# Fitting a nanobody to a NUDIX hydrolase

This site on a NUDIX hydrolase from Micrococcales poses a mixed chemical problem: its strands and loops place basic, acidic and hydrophobic side chains close together. All structures and effects described here come from computation, and none from measurement.

Target: MSPSMVIAAGGIVVRVRAHGPELVLIHRPKYDDWSLPKGKVDPGEGIADAALREVEEETALRCELGDYVGTIVYTDETDSPKRTHYWLMSVVGERDFVPNREIDGRRWVSIDDATALLRRAEDRSLLDVITPAVALP

Starting nanobody: QVQLVESGGGLVQPGGRLRLSCAASGFTFSRYDMQWYRQSPGTERELVAAINFDGSDTDYGDSVKGRFTISRDNAKTTVYLEMNSLKPEDTATYYCSAFRGLRPYWGRGTQVTVSS

Co-folded model of the target and the binder:
């Protein structure tokens, strides 16, 4: 509640596989990291609508909202505080993934692999919350 | 009311084949990924096959790859499991499942028995 809180939104896109649930991460070449798809909410845009838009822009996956997961608050390299809202999501359409300078990879990964790839503890904590809810056979 | 109704199970000889069907109602079928699971007495339920909402992507358990094929017909709101080269180890109750986000729906199951 320092000045200029940035509001962002993203998604945990989930599918079921024989080896368990998988989710989507995107690769950012600037940081050489894998992260959850997310981006800033546009002026006048609803936060849930921003989550769906950013996920489609970054992954080429058109999704529907599932359950709300929660928010992650952190301060970036410029000391700007950010609050990111996350939803579970399911794929309802897909376009060809086209790499660019900001995002050059998209990968479906297991929960365990996502835990190993995500560098922020706050992001990893989101996976702890969703694990028991996703595995319901 | 969501309903998933499996059919097509039965008794079959080793090496035989069966086709299971799962008729779905009460939800927008074309938006759901669908799965087949199976369970034998005394074991945990295992995923046999999965198919995404439009049928473009499939996955199989290691023990059934190359022998089983999942498919769907969104116009008929039905998912299928073609089972070839059946083995006694395939004996189980087979369940159809619909998954979207965190809310799986389950059918009541159909029995498949592979016995000489």
């Amino acid at each position: 509640m320092s000045p200029s809180m940035v509001i962002a939104a993203g998604g945990i896109v989930v599918r079921v596989r024989a080896h368990g649930p998988e989710l989507v991460l995107i690769h950012r070449p600037k940081y050489d990291d894998w992260s959850l798809p997310k981006g800033k909410v546009d002026p006048g845009e609803g936060i849930a609508d921003a989550a769906l838009r950013e996920v489609e822009e970054e992954t080429a996956l058109r999704c529907e909202l599932g359950d709300y997961v929660g928010t992650i608050v952190y301060t970036d390299e410029t000391d700007s505080p950010k609050r990111t809202h996350y939803w579970l999501m399911s794929v309802v359409g897909e376009r060809d993934f086209v790499p660019n300078r900001e995002i050059d990879g998209r990968r479906w990964v297991s929960i365990d692999d996502a835990t190993a790839l995500l560098r922020r503890a706050e992001d990893r904590s989101l996976l702890d919350v969703i694990t028991p809810a996703v595995a319901l056979p | 009311q969501v309903q998933l109704v499996e059919s097509g199970g039965g008794l079959v000889q080793p090496g035989g084949r069966l086709r299971l069907s799962c008729a779905a109602s009460g939800f927008t079928f074309s938006r759901y990924d669908m799965q087949w699971y199976r369970q034998s007495p005394g074991t945990e339920r295992e995923l046999v096959a999965a198919i995404n909402f439009d049928g473009s992507d499939t996955d199989y358990g290691d023990s059934v790859k190359g022998r089983f094929t999942i498919s769907r017909d969104n116009a008929k709101t039905t998912v299928y499991l073609e089972m070839n080269s059946l083995k006694p180890e395939d004996t189980a109750t087979y369940y159809c499942s619909a998954f979207r986000g965190l809310r799986p729906y389950w059918g009541r199951g159909t029995q498949v028995t592979v016995s000489s």

Numbering is sequential along each chain, with no antibody scheme. Initially, the binder's CDR1 faces target Glu64, CDR2 reaches target Arg15, Arg17 and the Val91 strand, and CDR3 covers target Val16, Leu88 and Val134. Each variant is made from the current lead, the best design so far.

Variant 1. Ala50Trp enlarges a binder CDR2 residue that only grazes target Val16. Introducing it sharply lowers predicted affinity. No reliable binding arrangement emerges, perhaps because an indole ring cannot fit where the methyl group sits.

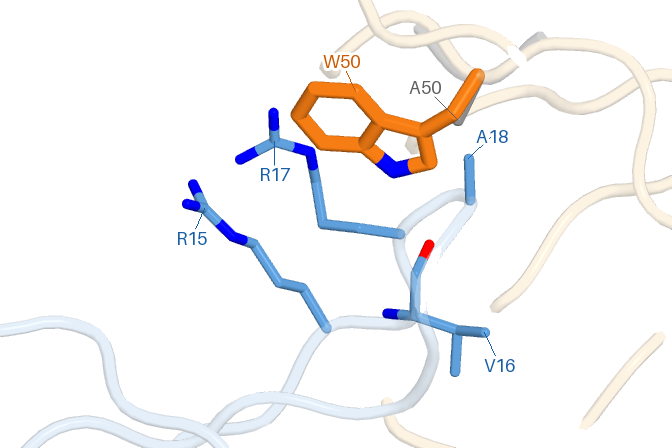
Ala50Trp beside target Arg15, Val16, Arg17 and Ala18, with the old side chain gray, the new one orange and target residues blue. Only one of the repeated predictions is pictured each time, with dashes for its possible hydrogen bonds; the text goes by what most predictions agree on, which may be fewer bonds.

Variant 2. Binder Asp57, in CDR2, forms salt bridges with target Arg15 and Arg17. Swapped into the current lead, Asp57Ser severely impairs predicted binding. The nanobody can no longer be placed with confidence, probably because a neutral hydroxyl cannot replace a carboxylate shared by two arginines.

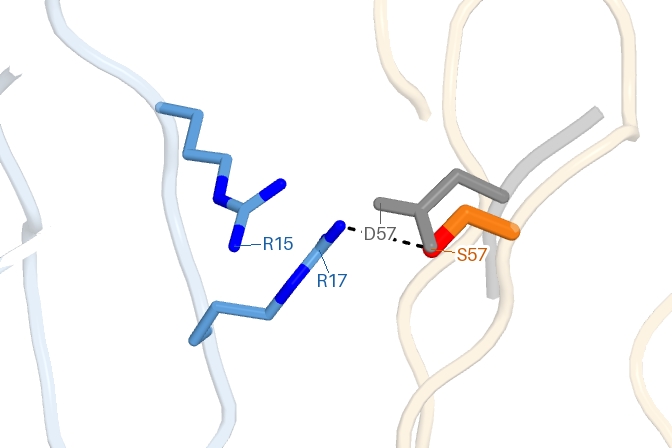
Asp57Ser with target Arg15 and Arg17.

Variant 3. Pro104Gln changes a binder CDR3 residue with no lasting target contact. The predicted outcome is a decline in binding. The glutamine brushes target Ala133, binder Leu102 meets target Ile130, and binder Arg103 pairs with target Asp67. These gains do not explain the decline; proline may help shape the loop.

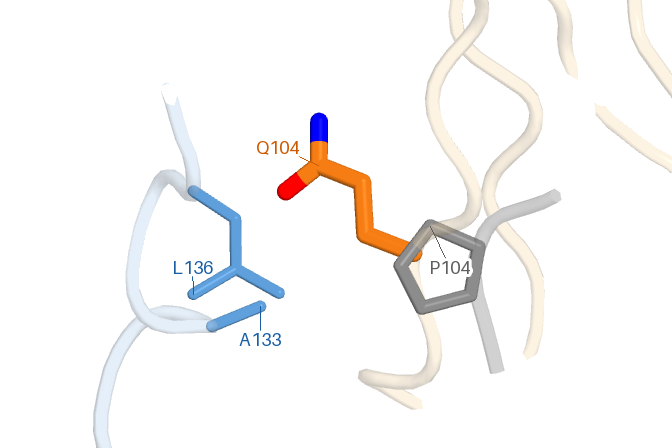
Pro104Gln near target Ala133 and Leu136.

Variant 4. Binder Asp33, in CDR1, lightly touches target Arg15. Introducing Asp33Lys greatly lowers expected affinity. The modelled complex becomes uncertain, plausibly because the mutation brings a positive charge toward that arginine.

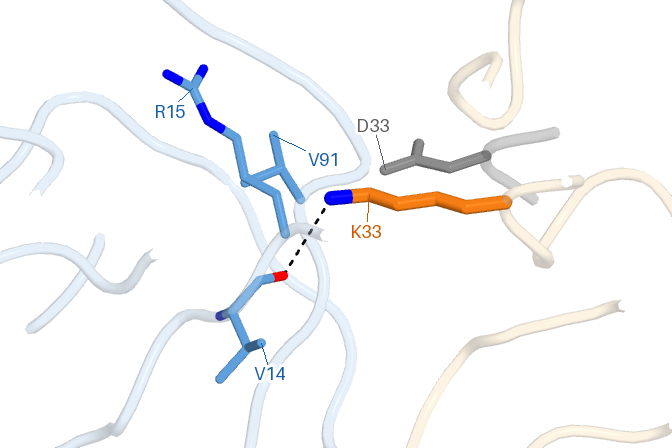
Asp33Lys with target Val14, Arg15 and Val91.

Variant 5. Asp57Trp puts an aromatic ring where the binder pairs with target Arg15 and Arg17. The swap badly impairs modelled binding. No dependable orientation is found: tryptophan can stack against arginine, but that apparently cannot make up for the lost charge.

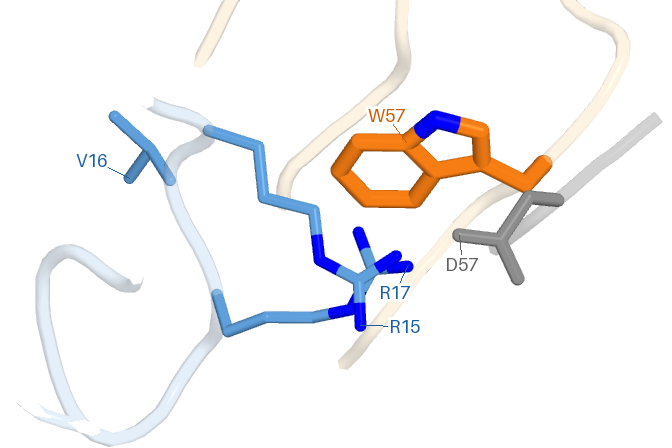
Asp57Trp beside target Arg15, Val16 and Arg17.

Variant 6. Asp57Gln exchanges the same salt-bridging binder carboxylate for a longer, neutral amide. The outcome is a steep decline in predicted binding. The complex is again unresolved. With small, aromatic and polar replacements faring alike, negative charge seems to be the requirement.

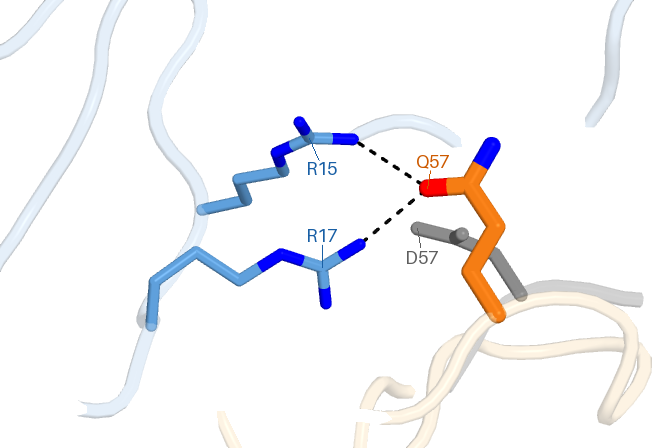
Asp57Gln with target Arg15 and Arg17.

Variant 7. Binder Asp59, in CDR2, rests against target Arg17 and hydrogen-bonds to the backbone of target Ala18. Introducing Asp59Glu strongly lowers computed affinity, so the starting design remains the current lead. No trustworthy placement results. Since charge is preserved, the extra methylene is the likely difficulty.

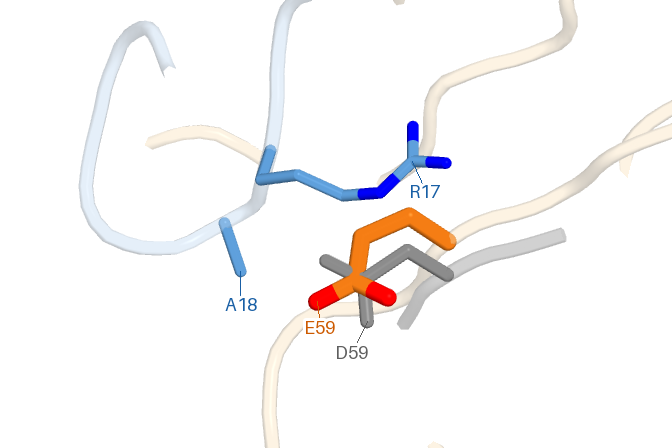
Asp59Glu beside target Arg17 and Ala18.

Variant 8. Binder Arg31, in CDR1, lies against target Glu64 and forms a salt bridge with it. Swapping in Arg31His boosts predicted binding, and the mutation is kept. Histidine hydrogen-bonds to Glu64 and contacts both it and target Val92, while binder Phe99 gains target Val14. The compact ring may suit this partly polar, partly hydrophobic spot.

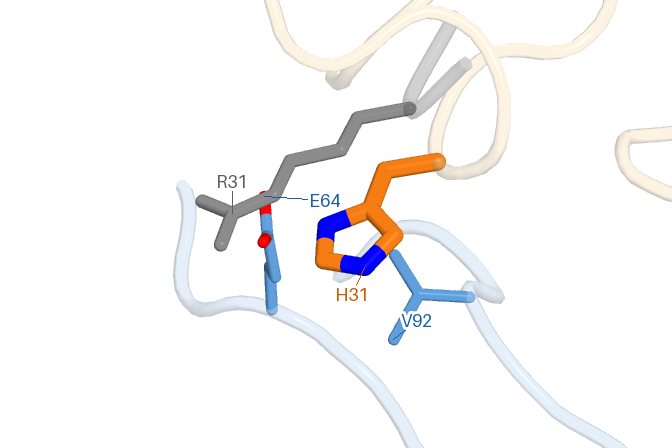
Arg31His with target Glu64 and Val92.

Variant 9. Gly101Asp adds a side chain to a binder CDR3 residue that makes a backbone hydrogen bond to target Ser90. Predicted binding is essentially unchanged, and the current lead keeps glycine. The aspartate sits near the like charge of target Glu64. Binder Phe99 loses target Val14, and binder Leu102 loses target Ala133 and Val134. The contacts do not explain why this costs so little.

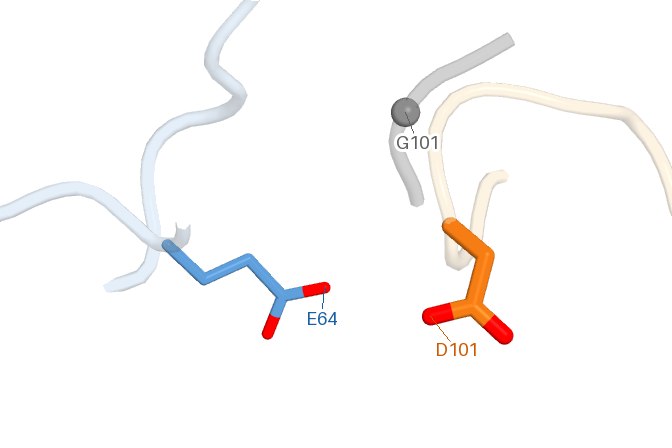
Gly101Asp near target Glu64, with the old binder overlaid on the new pose.

Variant 10. Binder Phe53, in CDR2, lies across target Val91, Val92 and Gly93. Introducing Phe53Gly greatly lowers predicted affinity. Glycine makes no persistent contact, and binder Leu102 leaves target Leu88, Ala133 and Val134, although binder Gln35 gains target Val16. The ring probably anchors the wider interface.

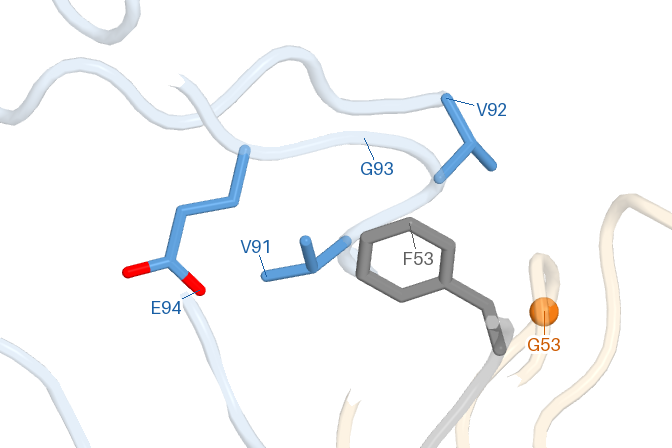
Phe53Gly with target Val91, Val92, Gly93 and Glu94.

Variant 11. Binder Tyr32, in CDR1, has no consistent target partner. Swapped into the current lead, Tyr32Arg boosts modelled binding and is carried forward. The arginine forms a salt bridge with target Glu64, while binder His31 lets go of that glutamate and binder Phe99 loses target Val14. The new charge pair appears to outweigh these losses.

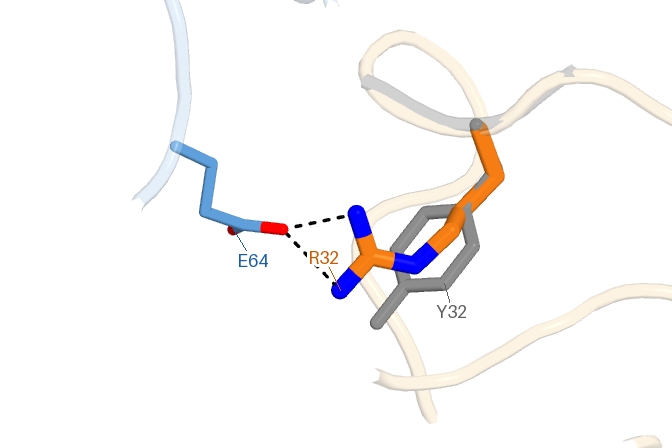
Tyr32Arg with target Glu64.

Variant 12. Gly101Asp is now made alongside binder His31 and Arg32, where the glycine has no stable target contact. The predicted outcome is an improvement in binding, and the mutation joins the current lead. Aspartate nestles against target Gly66, Asp67 and Leu88, hydrogen-bonding to the Asp67 backbone despite that residue's like charge. Binder Arg32 also gains a hydrogen bond to target Ser90. The contrast with variant 9 suggests that Arg32 lets the aspartate settle into a more useful position.

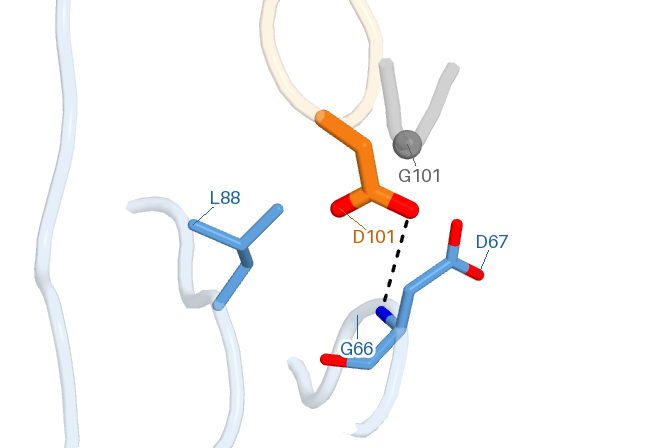
Gly101Asp with target Gly66, Asp67 and Leu88.

Variant 13. Asp59Ala trims the binder side chain that contacts target Arg17 and the Ala18 backbone. Introducing it sharply lowers expected affinity. Alanine only skims Arg17 and loses the hydrogen bond, which suggests that the carboxylate secures this target loop.

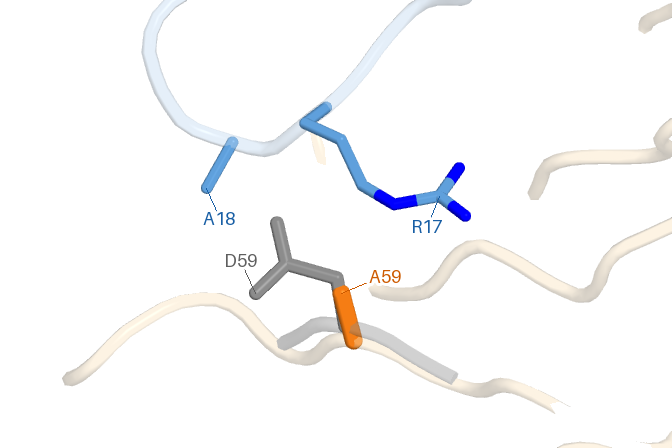
Asp59Ala beside target Arg17 and Ala18.

Variant 14. Asp59Glu again lengthens the binder's link to target Arg17 and Ala18, now with three mutations in place. The swap impairs predicted binding, though less than in variant 7. Glutamate touches both residues, keeps the backbone hydrogen bond and adds a salt bridge to Arg17, but binder framework residue Leu47 loses that arginine. The added length may disturb neighbouring packing by more than the salt bridge repays.

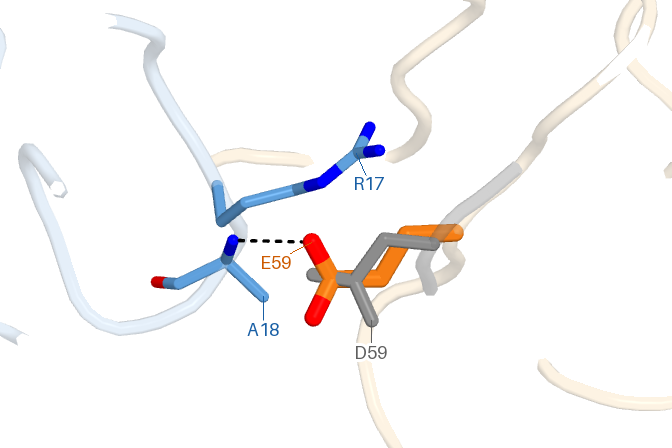
Asp59Glu with target Arg17 and Ala18.

Variant 15. Asp59Tyr puts a phenol ring in place of the binder carboxylate at target Arg17 and Ala18. The outcome is a large decline in computed binding. No convincing complex is obtained; tyrosine is probably too bulky, and it lacks the charge.

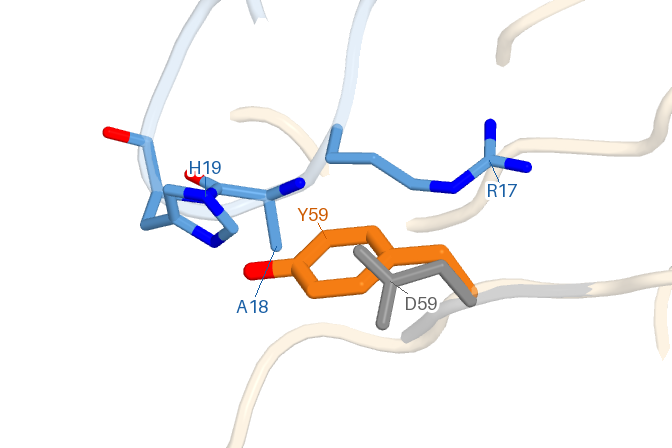
Asp59Tyr overlaid on the earlier design's pose, near target Arg17, Ala18 and His19.

Variant 16. Binder Asp101 contacts target Gly66, Asp67 and Leu88 and hydrogen-bonds to the Asp67 backbone. Introducing Asp101Leu lowers predicted affinity, so aspartate stays. Leucine leans on target Glu64 instead, binder Arg32 loses its bond to target Ser90, and binder Phe53 gains target Glu94. The hydrogen bonds seem to be worth more than relief from charge repulsion.

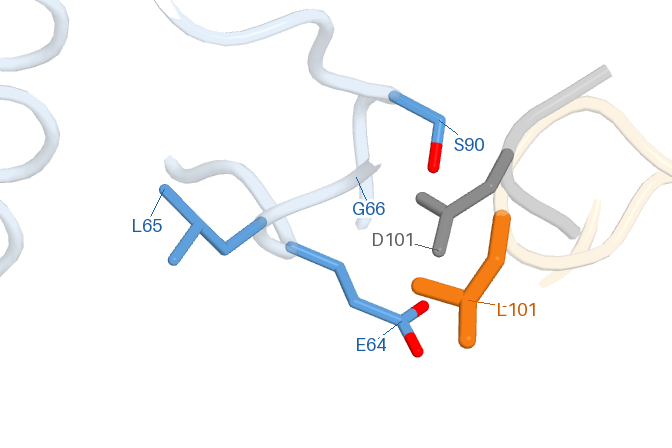
Asp101Leu near target Glu64, Leu65, Gly66 and Ser90, with the old binder overlaid on the new pose.

The best design overall is variant 12, Arg31His/Tyr32Arg/Gly101Asp. It is predicted to bind far better than the start, and its interface is modelled with confidence.

Final nanobody: QVQLVESGGGLVQPGGRLRLSCAASGFTFSHRDMQWYRQSPGTERELVAAINFDGSDTDYGDSVKGRFTISRDNAKTTVYLEMNSLKPEDTATYYCSAFRDLRPYWGRGTQVTVSS

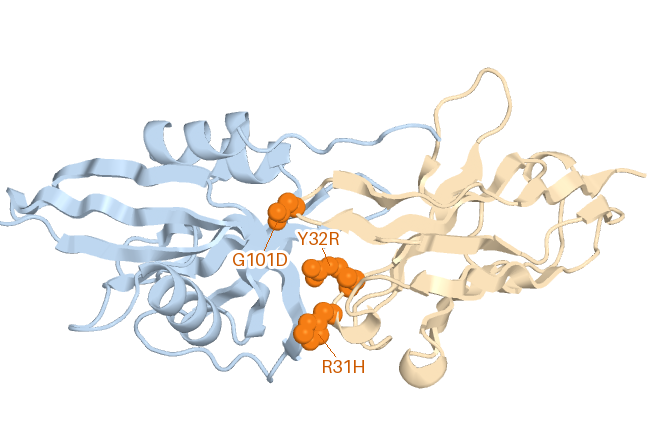
The final complex, with the target pale blue, the binder pale orange and the side chains of Arg31His/Tyr32Arg/Gly101Asp as orange spheres.

At the target's basic patch, the predictions favor aspartate at binder position 57 for target Arg15 and Arg17, and at 59 for target Arg17 and the Ala18 backbone. On the acidic side, they favor binder Arg32 against target Glu64 and Ser90, with binder His31 on target Val92. Once Arg32 is present, they also favor binder Asp101 on the backbone of target Asp67.

Binder Phe53 supplies a broad hydrophobic face for target Val91 to Gly93. Binder Leu47, Phe99, Leu102 and Trp106 add packing, and binder Arg103 pairs with target Asp67, although no variant tests these five.

The predictions disfavor neutralizing binder position 57, lengthening or neutralizing 59, stripping the ring from 53, and placing tryptophan at 50, lysine at 33, leucine at 101 or glutamine at 104. Overall, they favor side chains whose reach suits their partners as well as their chemistry does.